A nanobody against a Methanocella transcriptional regulator

The nanobody covered a patch of this Methanocella transcriptional regulator made of short strands, adjoining loops and parts of two helices. CDR2 lay along the strands, and CDR3 reached over to the helices. Every structure and effect described here was computed, and none was measured.

Target: MAEATVEELAGYVSGSVKRKQIVDVLNKNGSETFEALGKLTRTPRNMLEKVLKDMLEKGVIKKQNDAYALTENGVAVVNVLHSMR

Starting nanobody: QVQLVESGGGLVQTGGSLRLSCAASGRTISTESMGWFRQAPGKEREFVSSILGKLGVTFYANSVKGRFTISRDNAKNTVYLQMNSLKAEDTAVYYCAALRPGVYQFYDPSFYEYWGQGTQVTVSS

Computed backbone of the complex, before any changes:
Amino acid sequence: MAEATVEELAGYVSGSVKRKQIVDVLNKNGSETFEALGKLTRTPRNMLEKVLKDMLEKGVIKKQNDAYALTENGVAVVNVLHSMR
Amino acid sequence: QVQLVESGGGLVQTGGSLRLSCAASGRTISTESMGWFRQAPGKEREFVSSILGKLGVTFYANSVKGRFTISRDNAKNTVYLQMNSLKAEDTAVYYCAALRPGVYQFYDPSFYEYWGQGTQVTVSS
Repeated sequence: MAEATVEELAGYVSGSVKRKQIVDVLNKNGSETFEALGKLTRTPRNMLEKVLKDMLEKGVIKKQNDAYALTENGVAVVNVLHSMR
Repeated sequence: QVQLVESGGGLVQTGGSLRLSCAASGRTISTESMGWFRQAPGKEREFVSSILGKLGVTFYANSVKGRFTISRDNAKNTVYLQMNSLKAEDTAVYYCAALRPGVYQFYDPSFYEYWGQGTQVTVSS
């Protein structure tokens, strides 16, 4: 399976308000728990579960125990999104 | 002001283990991001492992994944690198480093602001 480019992942993230909010929180804070992400992005549990699962599968974030953080690709996506301003 | 001191390096045979320590002073590491890098002669310093933020999410270079484990002891203000199943290719000077606050480019040495002086690890067959 060919890996998605950083540009493709940037489009994936920017195409969703919630995905962008989650990336921005993790970029600002380094890592957050599921509960903290829900509070900080004002996202209901069921929606947050689905969004995070998809972002994990895309390789933008990593989960370790109860904590989420940006992967190397996730950090690169932030750089792309910030440079598009 | 911030000082990082590595220890625990040495000579070990292939398949052996070592545990590196990085004692920090001048900064509390319990909420900070720390990394391990290594540099073999004639090569660039390369990412080995990191532990990010208060929640301690860990990352590993593919070449060490499953063999190395990063951890920290907040009471001792110390970061560790447990290195198992060592290979000749792991021979290098190992450096501990502190990531700049507020950035999370954990794989990129240019984003680390404080560095230890290094500890030599030599893996012989």

Residues are numbered sequentially along each chain, with no antibody numbering scheme. Mutations always refer to the binder.

1. The first variant combined V57P, Q105V and Y107L. In the starting design, V57 lay against the target's K62, Q64 and A69, Q105 against its V75, and Y107 against its E72 and V75. Predicted binding dropped sharply. No reliable pose emerged. Proline may have distorted the CDR2 backbone where it paired with the target's strand, though the mutations were not separated.

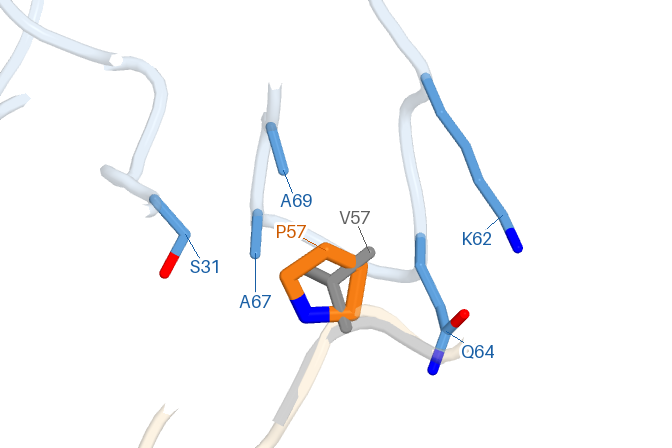
V57P overlaid on the earlier pose near target K62, Q64 and A69, with the old side chain gray, the new one orange and target residues blue. Dashes in these pictures mark polar contacts in a single prediction; the discussion ignores those that don't recur across predictions.

2. L55V and Y104E altered a leucine resting on the target's S31, E32 and A67, and a tyrosine that covered its N29 and G30 and hydrogen-bonded to the N29 backbone. This binder was expected to bind far less avidly than the starting design. Its placement was uncertain. Valine has less reach, and glutamate puts a charge where a ring had been, so either could have cost packing.

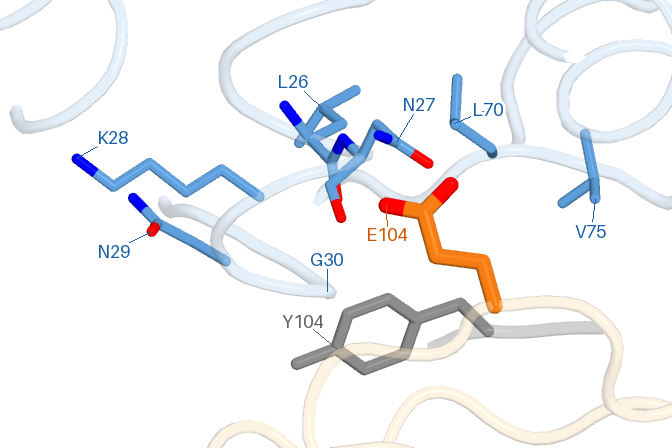
Y104E overlaid on the earlier pose near target K28, N29 and G30.

3. L52V changed a residue with no steady target contact, while Y107L replaced the ring on the target's E72 and V75. Bearing both, the binder was predicted to bind less strongly. It found no dependable pose. Branched leucine may have fitted the helix poorly, or valine may have given CDR2 less support.

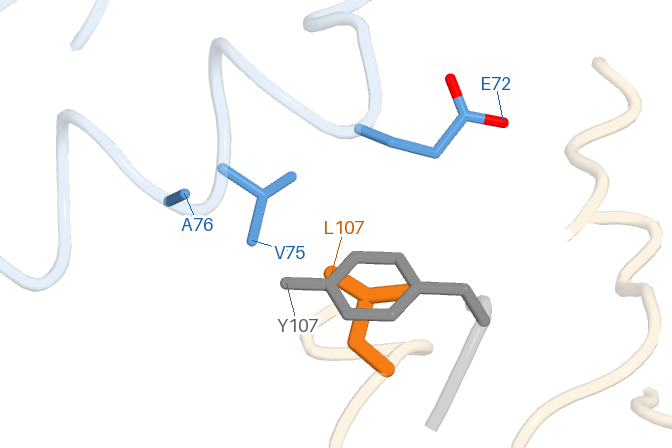
Y107L beside target E72, V75 and A76.

4. T58L, F106M and Y107K came together. T58 had hydrogen-bonded to the target's K62 and Q64 through its backbone and to Q64 through its side chain, while F106 and Y107 covered the target's T71, E72 and V75. With these mutations, the binder seemed likely to bind much worse. The pose was unresolved. Leucine cannot replace threonine's hydroxyl, and losing both rings may have added to the cost.

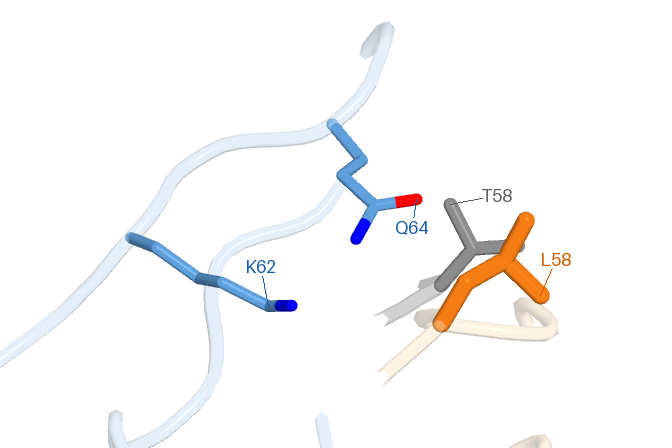
T58L beside target K62 and Q64.

5. Y104W enlarged the ring on the target's N29 and G30, and F106I removed the ring on its T71 and E72. Modelled binding fell steeply. With no trustworthy pose, crowding at the target's loop and poorer coverage of its helix both remained possible causes.

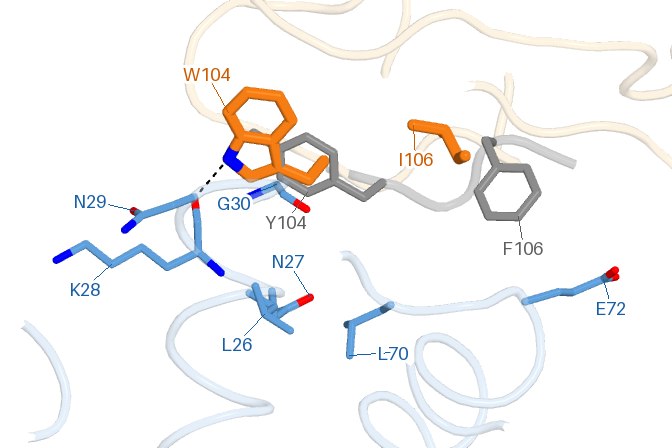
Y104W and F106I near target N29, G30 and E72.

6. G53P replaced a CDR2 glycine that had no steady contact with the target. This binder was expected to bind far more avidly than the starting design, and it became the best design so far. The proline only grazed the target's S31. Elsewhere, binder F59 shifted from target T71 to L70, and binder Q105 gained a hydrogen bond to target N79. Proline restricts the backbone, so it probably held the loop in a shape suited to binding.

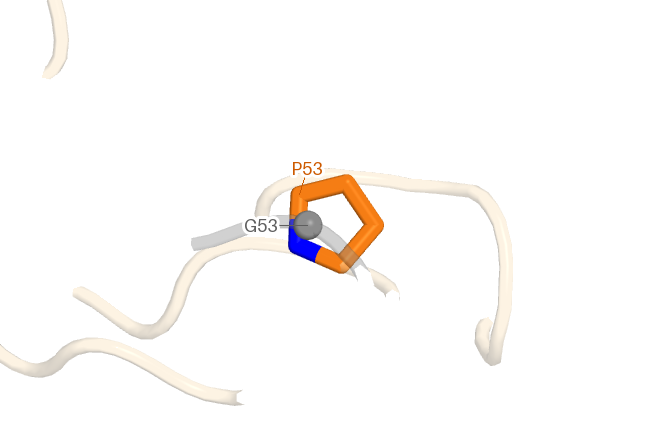
G53P, with no target residue close enough to be drawn.

7. L52N, K54A and L55N were made on the G53P design. L52 and K54 had only brushed the target, whereas L55 sat against its S31, E32, T33 and A67. The variant was predicted to bind much less strongly. It could not be placed reliably. Swapping two leucines for polar asparagines plausibly removed packing both within the loop and against the target.

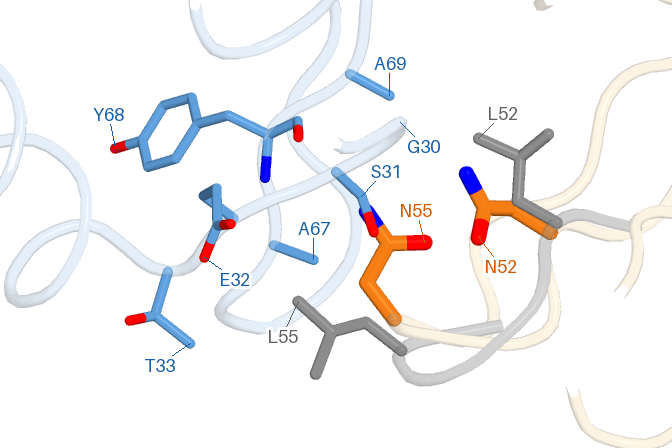
L55N and L52N overlaid on the earlier pose near target G30, S31, E32, T33 and A67.

8. P53R, G56A and Y107N changed the proline near the target's S31, a glycine whose backbone bonded to its Q64, and the tyrosine on its E72 and V75. The likely result was much worse binding. R53 still skimmed S31, A56 lost the backbone bond, and N107 hydrogen-bonded to E72 but left V75. The new polar contact apparently could not offset a loosened loop and lost nonpolar packing.

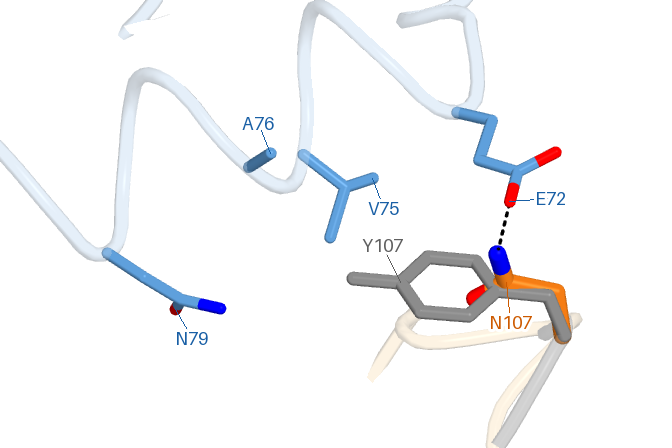
Y107N beside target E72, V75 and N79.

9. G56H and T58H replaced the residues that hydrogen-bonded to the target's strand at K62 and Q64. Computed binding dropped heavily. No convincing pose was found. Two bulky rings may have kept the backbones too far apart to pair.

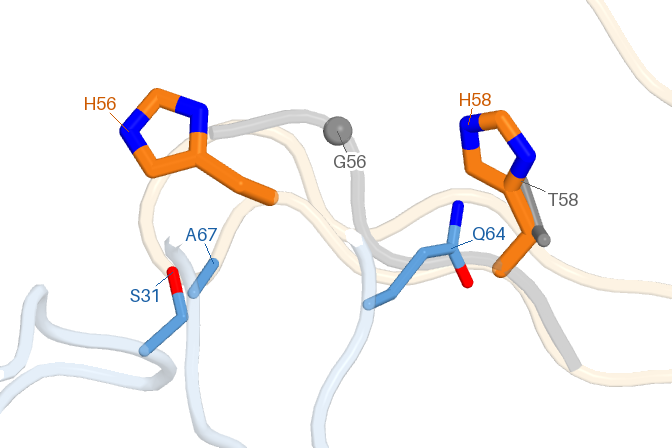
T58H and G56H overlaid on the earlier pose near target S31, Q64 and A67.

10. F59W enlarged the ring on the target's K62 and L70, and Y107F removed the hydroxyl from the ring on its E72 and V75. This binder was expected to bind far less avidly than the best design so far. F107 kept its partners, while W59 lay on target K62 and A69 and bonded to the L70 backbone. Binder L55 left target S31 and E32, the G56 backbone bond moved from target Q64 to N65, and L55 also bonded to N65. The larger ring may have displaced CDR2, but the contacts did not clearly explain so large a loss.

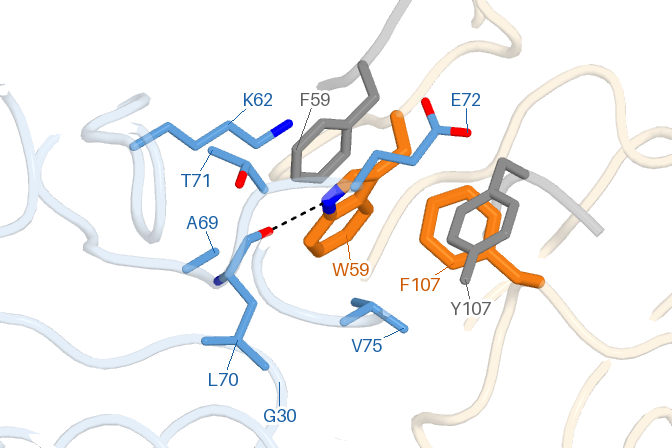
F59W and Y107F near target K62, L70, E72 and V75.

11. T31K changed a CDR1 residue with no steady target contact, and F106W and Y107M changed the rings on the target's T71, E72 and V75. Bearing all three, the binder was predicted to bind more strongly, and they were carried forward. K31 made no steady contact, and W106 and M107 kept their predecessors' partners. Binder L52 now touched target G30, and Y104 moved from target N27 to K28. A broader ring beside a flexible nonpolar chain may have fitted the helix better, though no single mutation could be credited.

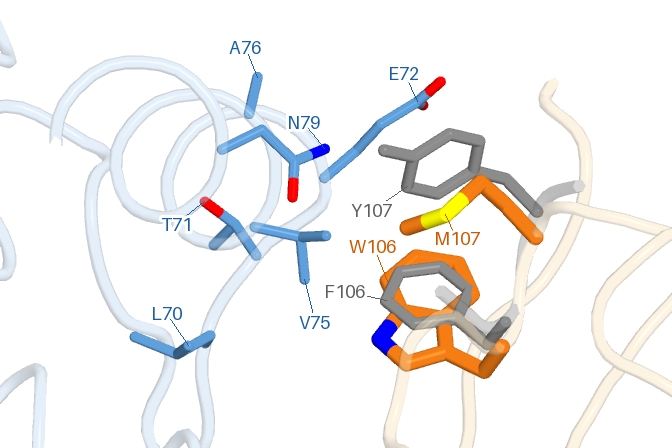
F106W and Y107M beside target T71, E72 and V75.

12. L55M, T58E and F59A altered the leucine on the target's S31, E32, T33 and A67, the threonine bonded to its K62 and Q64, and the ring on its K62 and L70. So modified, the binder looked likely to bind far worse. Its pose was indeterminate. Losing the hydroxyl and the ring together probably weakened the hold on the strands.

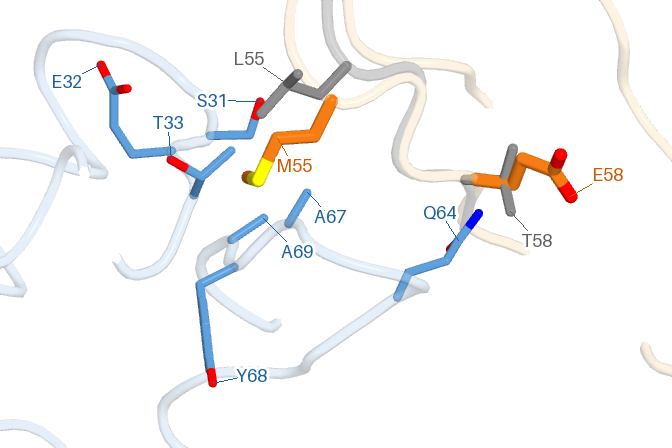
L55M and T58E overlaid on the earlier pose near target S31, T33, Q64 and A67.

13. L52G removed a side chain that touched the target's G30. Binding fell sharply in the prediction. G52 made no steady contact, and binder Y104 lost both its packing on target K28 and its bond to the N29 backbone. Leucine therefore seemed to brace the binding loops, consistent with the losses in the variants carrying valine or asparagine here.

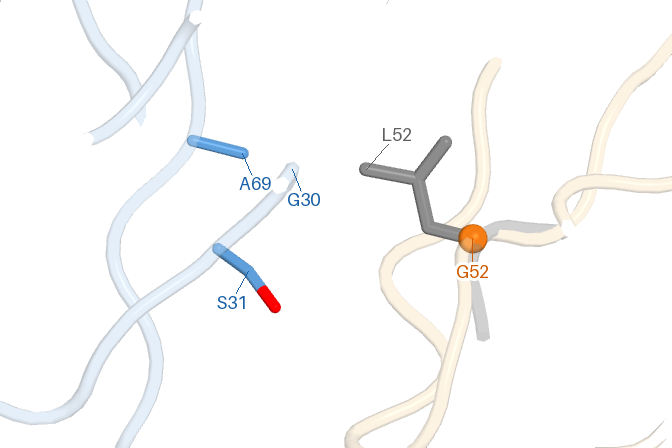
L52G near target G30, S31 and A69.

14. F59S was tried alone, replacing the ring on the target's K62 and L70. This binder was expected to bind far less avidly than the best design so far. No credible pose remained. Serine is probably too small and polar to cover L70 and the hydrocarbon stem of K62.

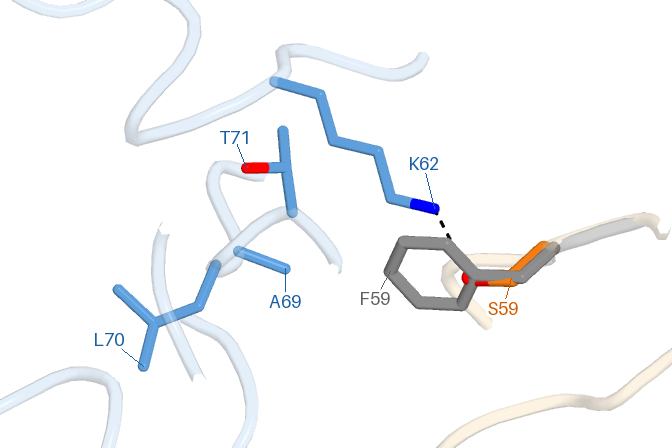
F59S near target K62, A69 and L70.

15. L55F and V57I enlarged the leucine on the target's S31, E32, T33 and A67 and the valine on its K62, Q64 and A69. The variant was predicted to bind more strongly and became the best design so far. I57 additionally reached target A67 and Y68. F55 gave up E32, and its backbone and that of G56 bonded to target N65, while binder L52 left target G30. The extra nonpolar bulk, from either mutation or both, probably filled the space around the target's small alanines.

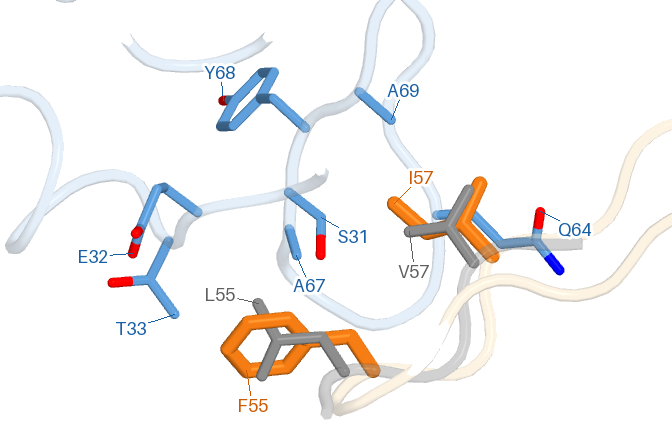
V57I and L55F near target S31, T33, Q64, A67, Y68 and A69.

16. Y104F removed the hydroxyl from a tyrosine that lay on the target's K28, N29 and G30 and bonded to the N29 backbone. The binder seemed likely to bind about as well as before, and tyrosine was retained. F104 kept the packing without the hydrogen bond, suggesting that the ring mattered more than the hydroxyl.

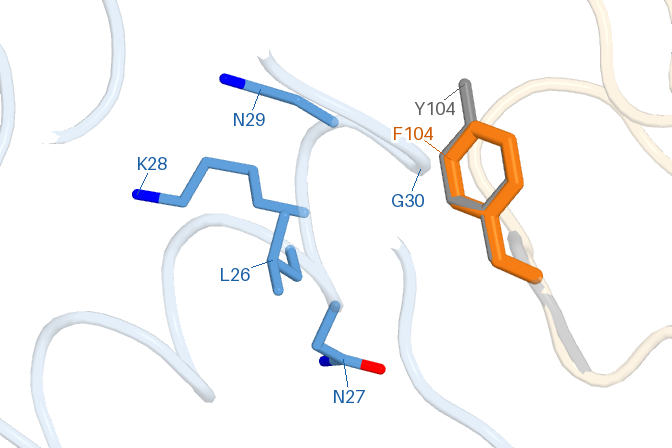
Y104F beside target K28, N29 and G30.

17. F59S and Y104N removed the ring on the target's K62 and L70 and the ring on its K28, N29 and G30. Modelled binding dropped. S59 hydrogen-bonded to K62, and N104 touched only target N27. These small polar residues apparently could not replace the aromatic packing. The contacts did not explain why the loss was milder than with F59S alone, which had been tested on an earlier design.

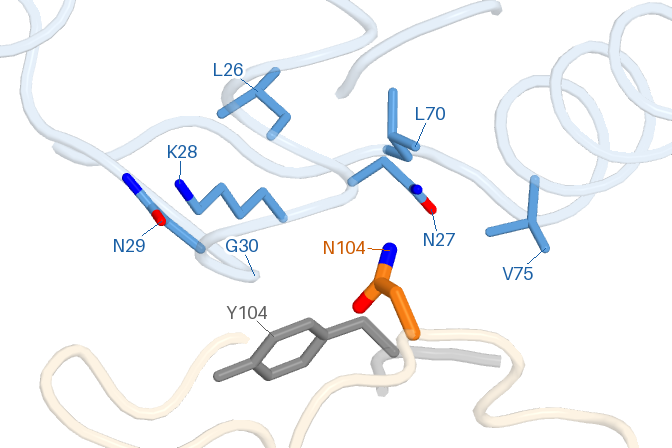
Y104N near target N27, K28, N29 and G30.

The best design overall was variant 15, carrying T31K, G53P, L55F, V57I, F106W and Y107M. It had a confidently modelled interface and was predicted to bind far better than the starting nanobody.

Final nanobody: QVQLVESGGGLVQTGGSLRLSCAASGRTISKESMGWFRQAPGKEREFVSSILPKFGITFYANSVKGRFTISRDNAKNTVYLQMNSLKAEDTAVYYCAALRPGVYQWMDPSFYEYWGQGTQVTVSS

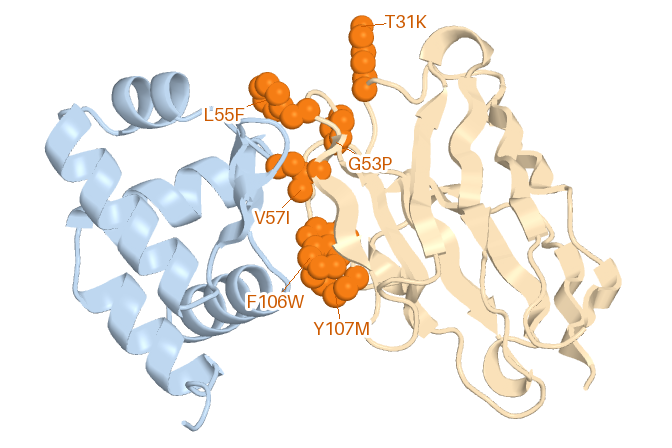
The final complex, with the target pale blue, the binder pale orange and the side chains that differ from the start as orange spheres.

Against this target, the predictions favored a well-supported CDR2 paired with the strand. Binder P53 and L52 appeared to shape the loop, while G56 and T58 hydrogen-bonded to target N65, K62 and Q64. Around them, the preferred side chains were nonpolar: F55 and I57 over target A67 and A69, and F59 on target K62 and L70. In CDR3, the predictions favored a tyrosine or phenylalanine ring at 104 against target K28 to G30, with Q105 bonding to target N79 and W106 and M107 covering target T71, E72 and V75.

The clearest changes to avoid were glycine at binder position 52 and serine at 59. Variants that replaced G56 or T58, or put polar or charged residues at 55, 104 or 107, also had poorer predicted binding, though always alongside other mutations. New hydrogen bonds did not appear to make up for lost nonpolar packing.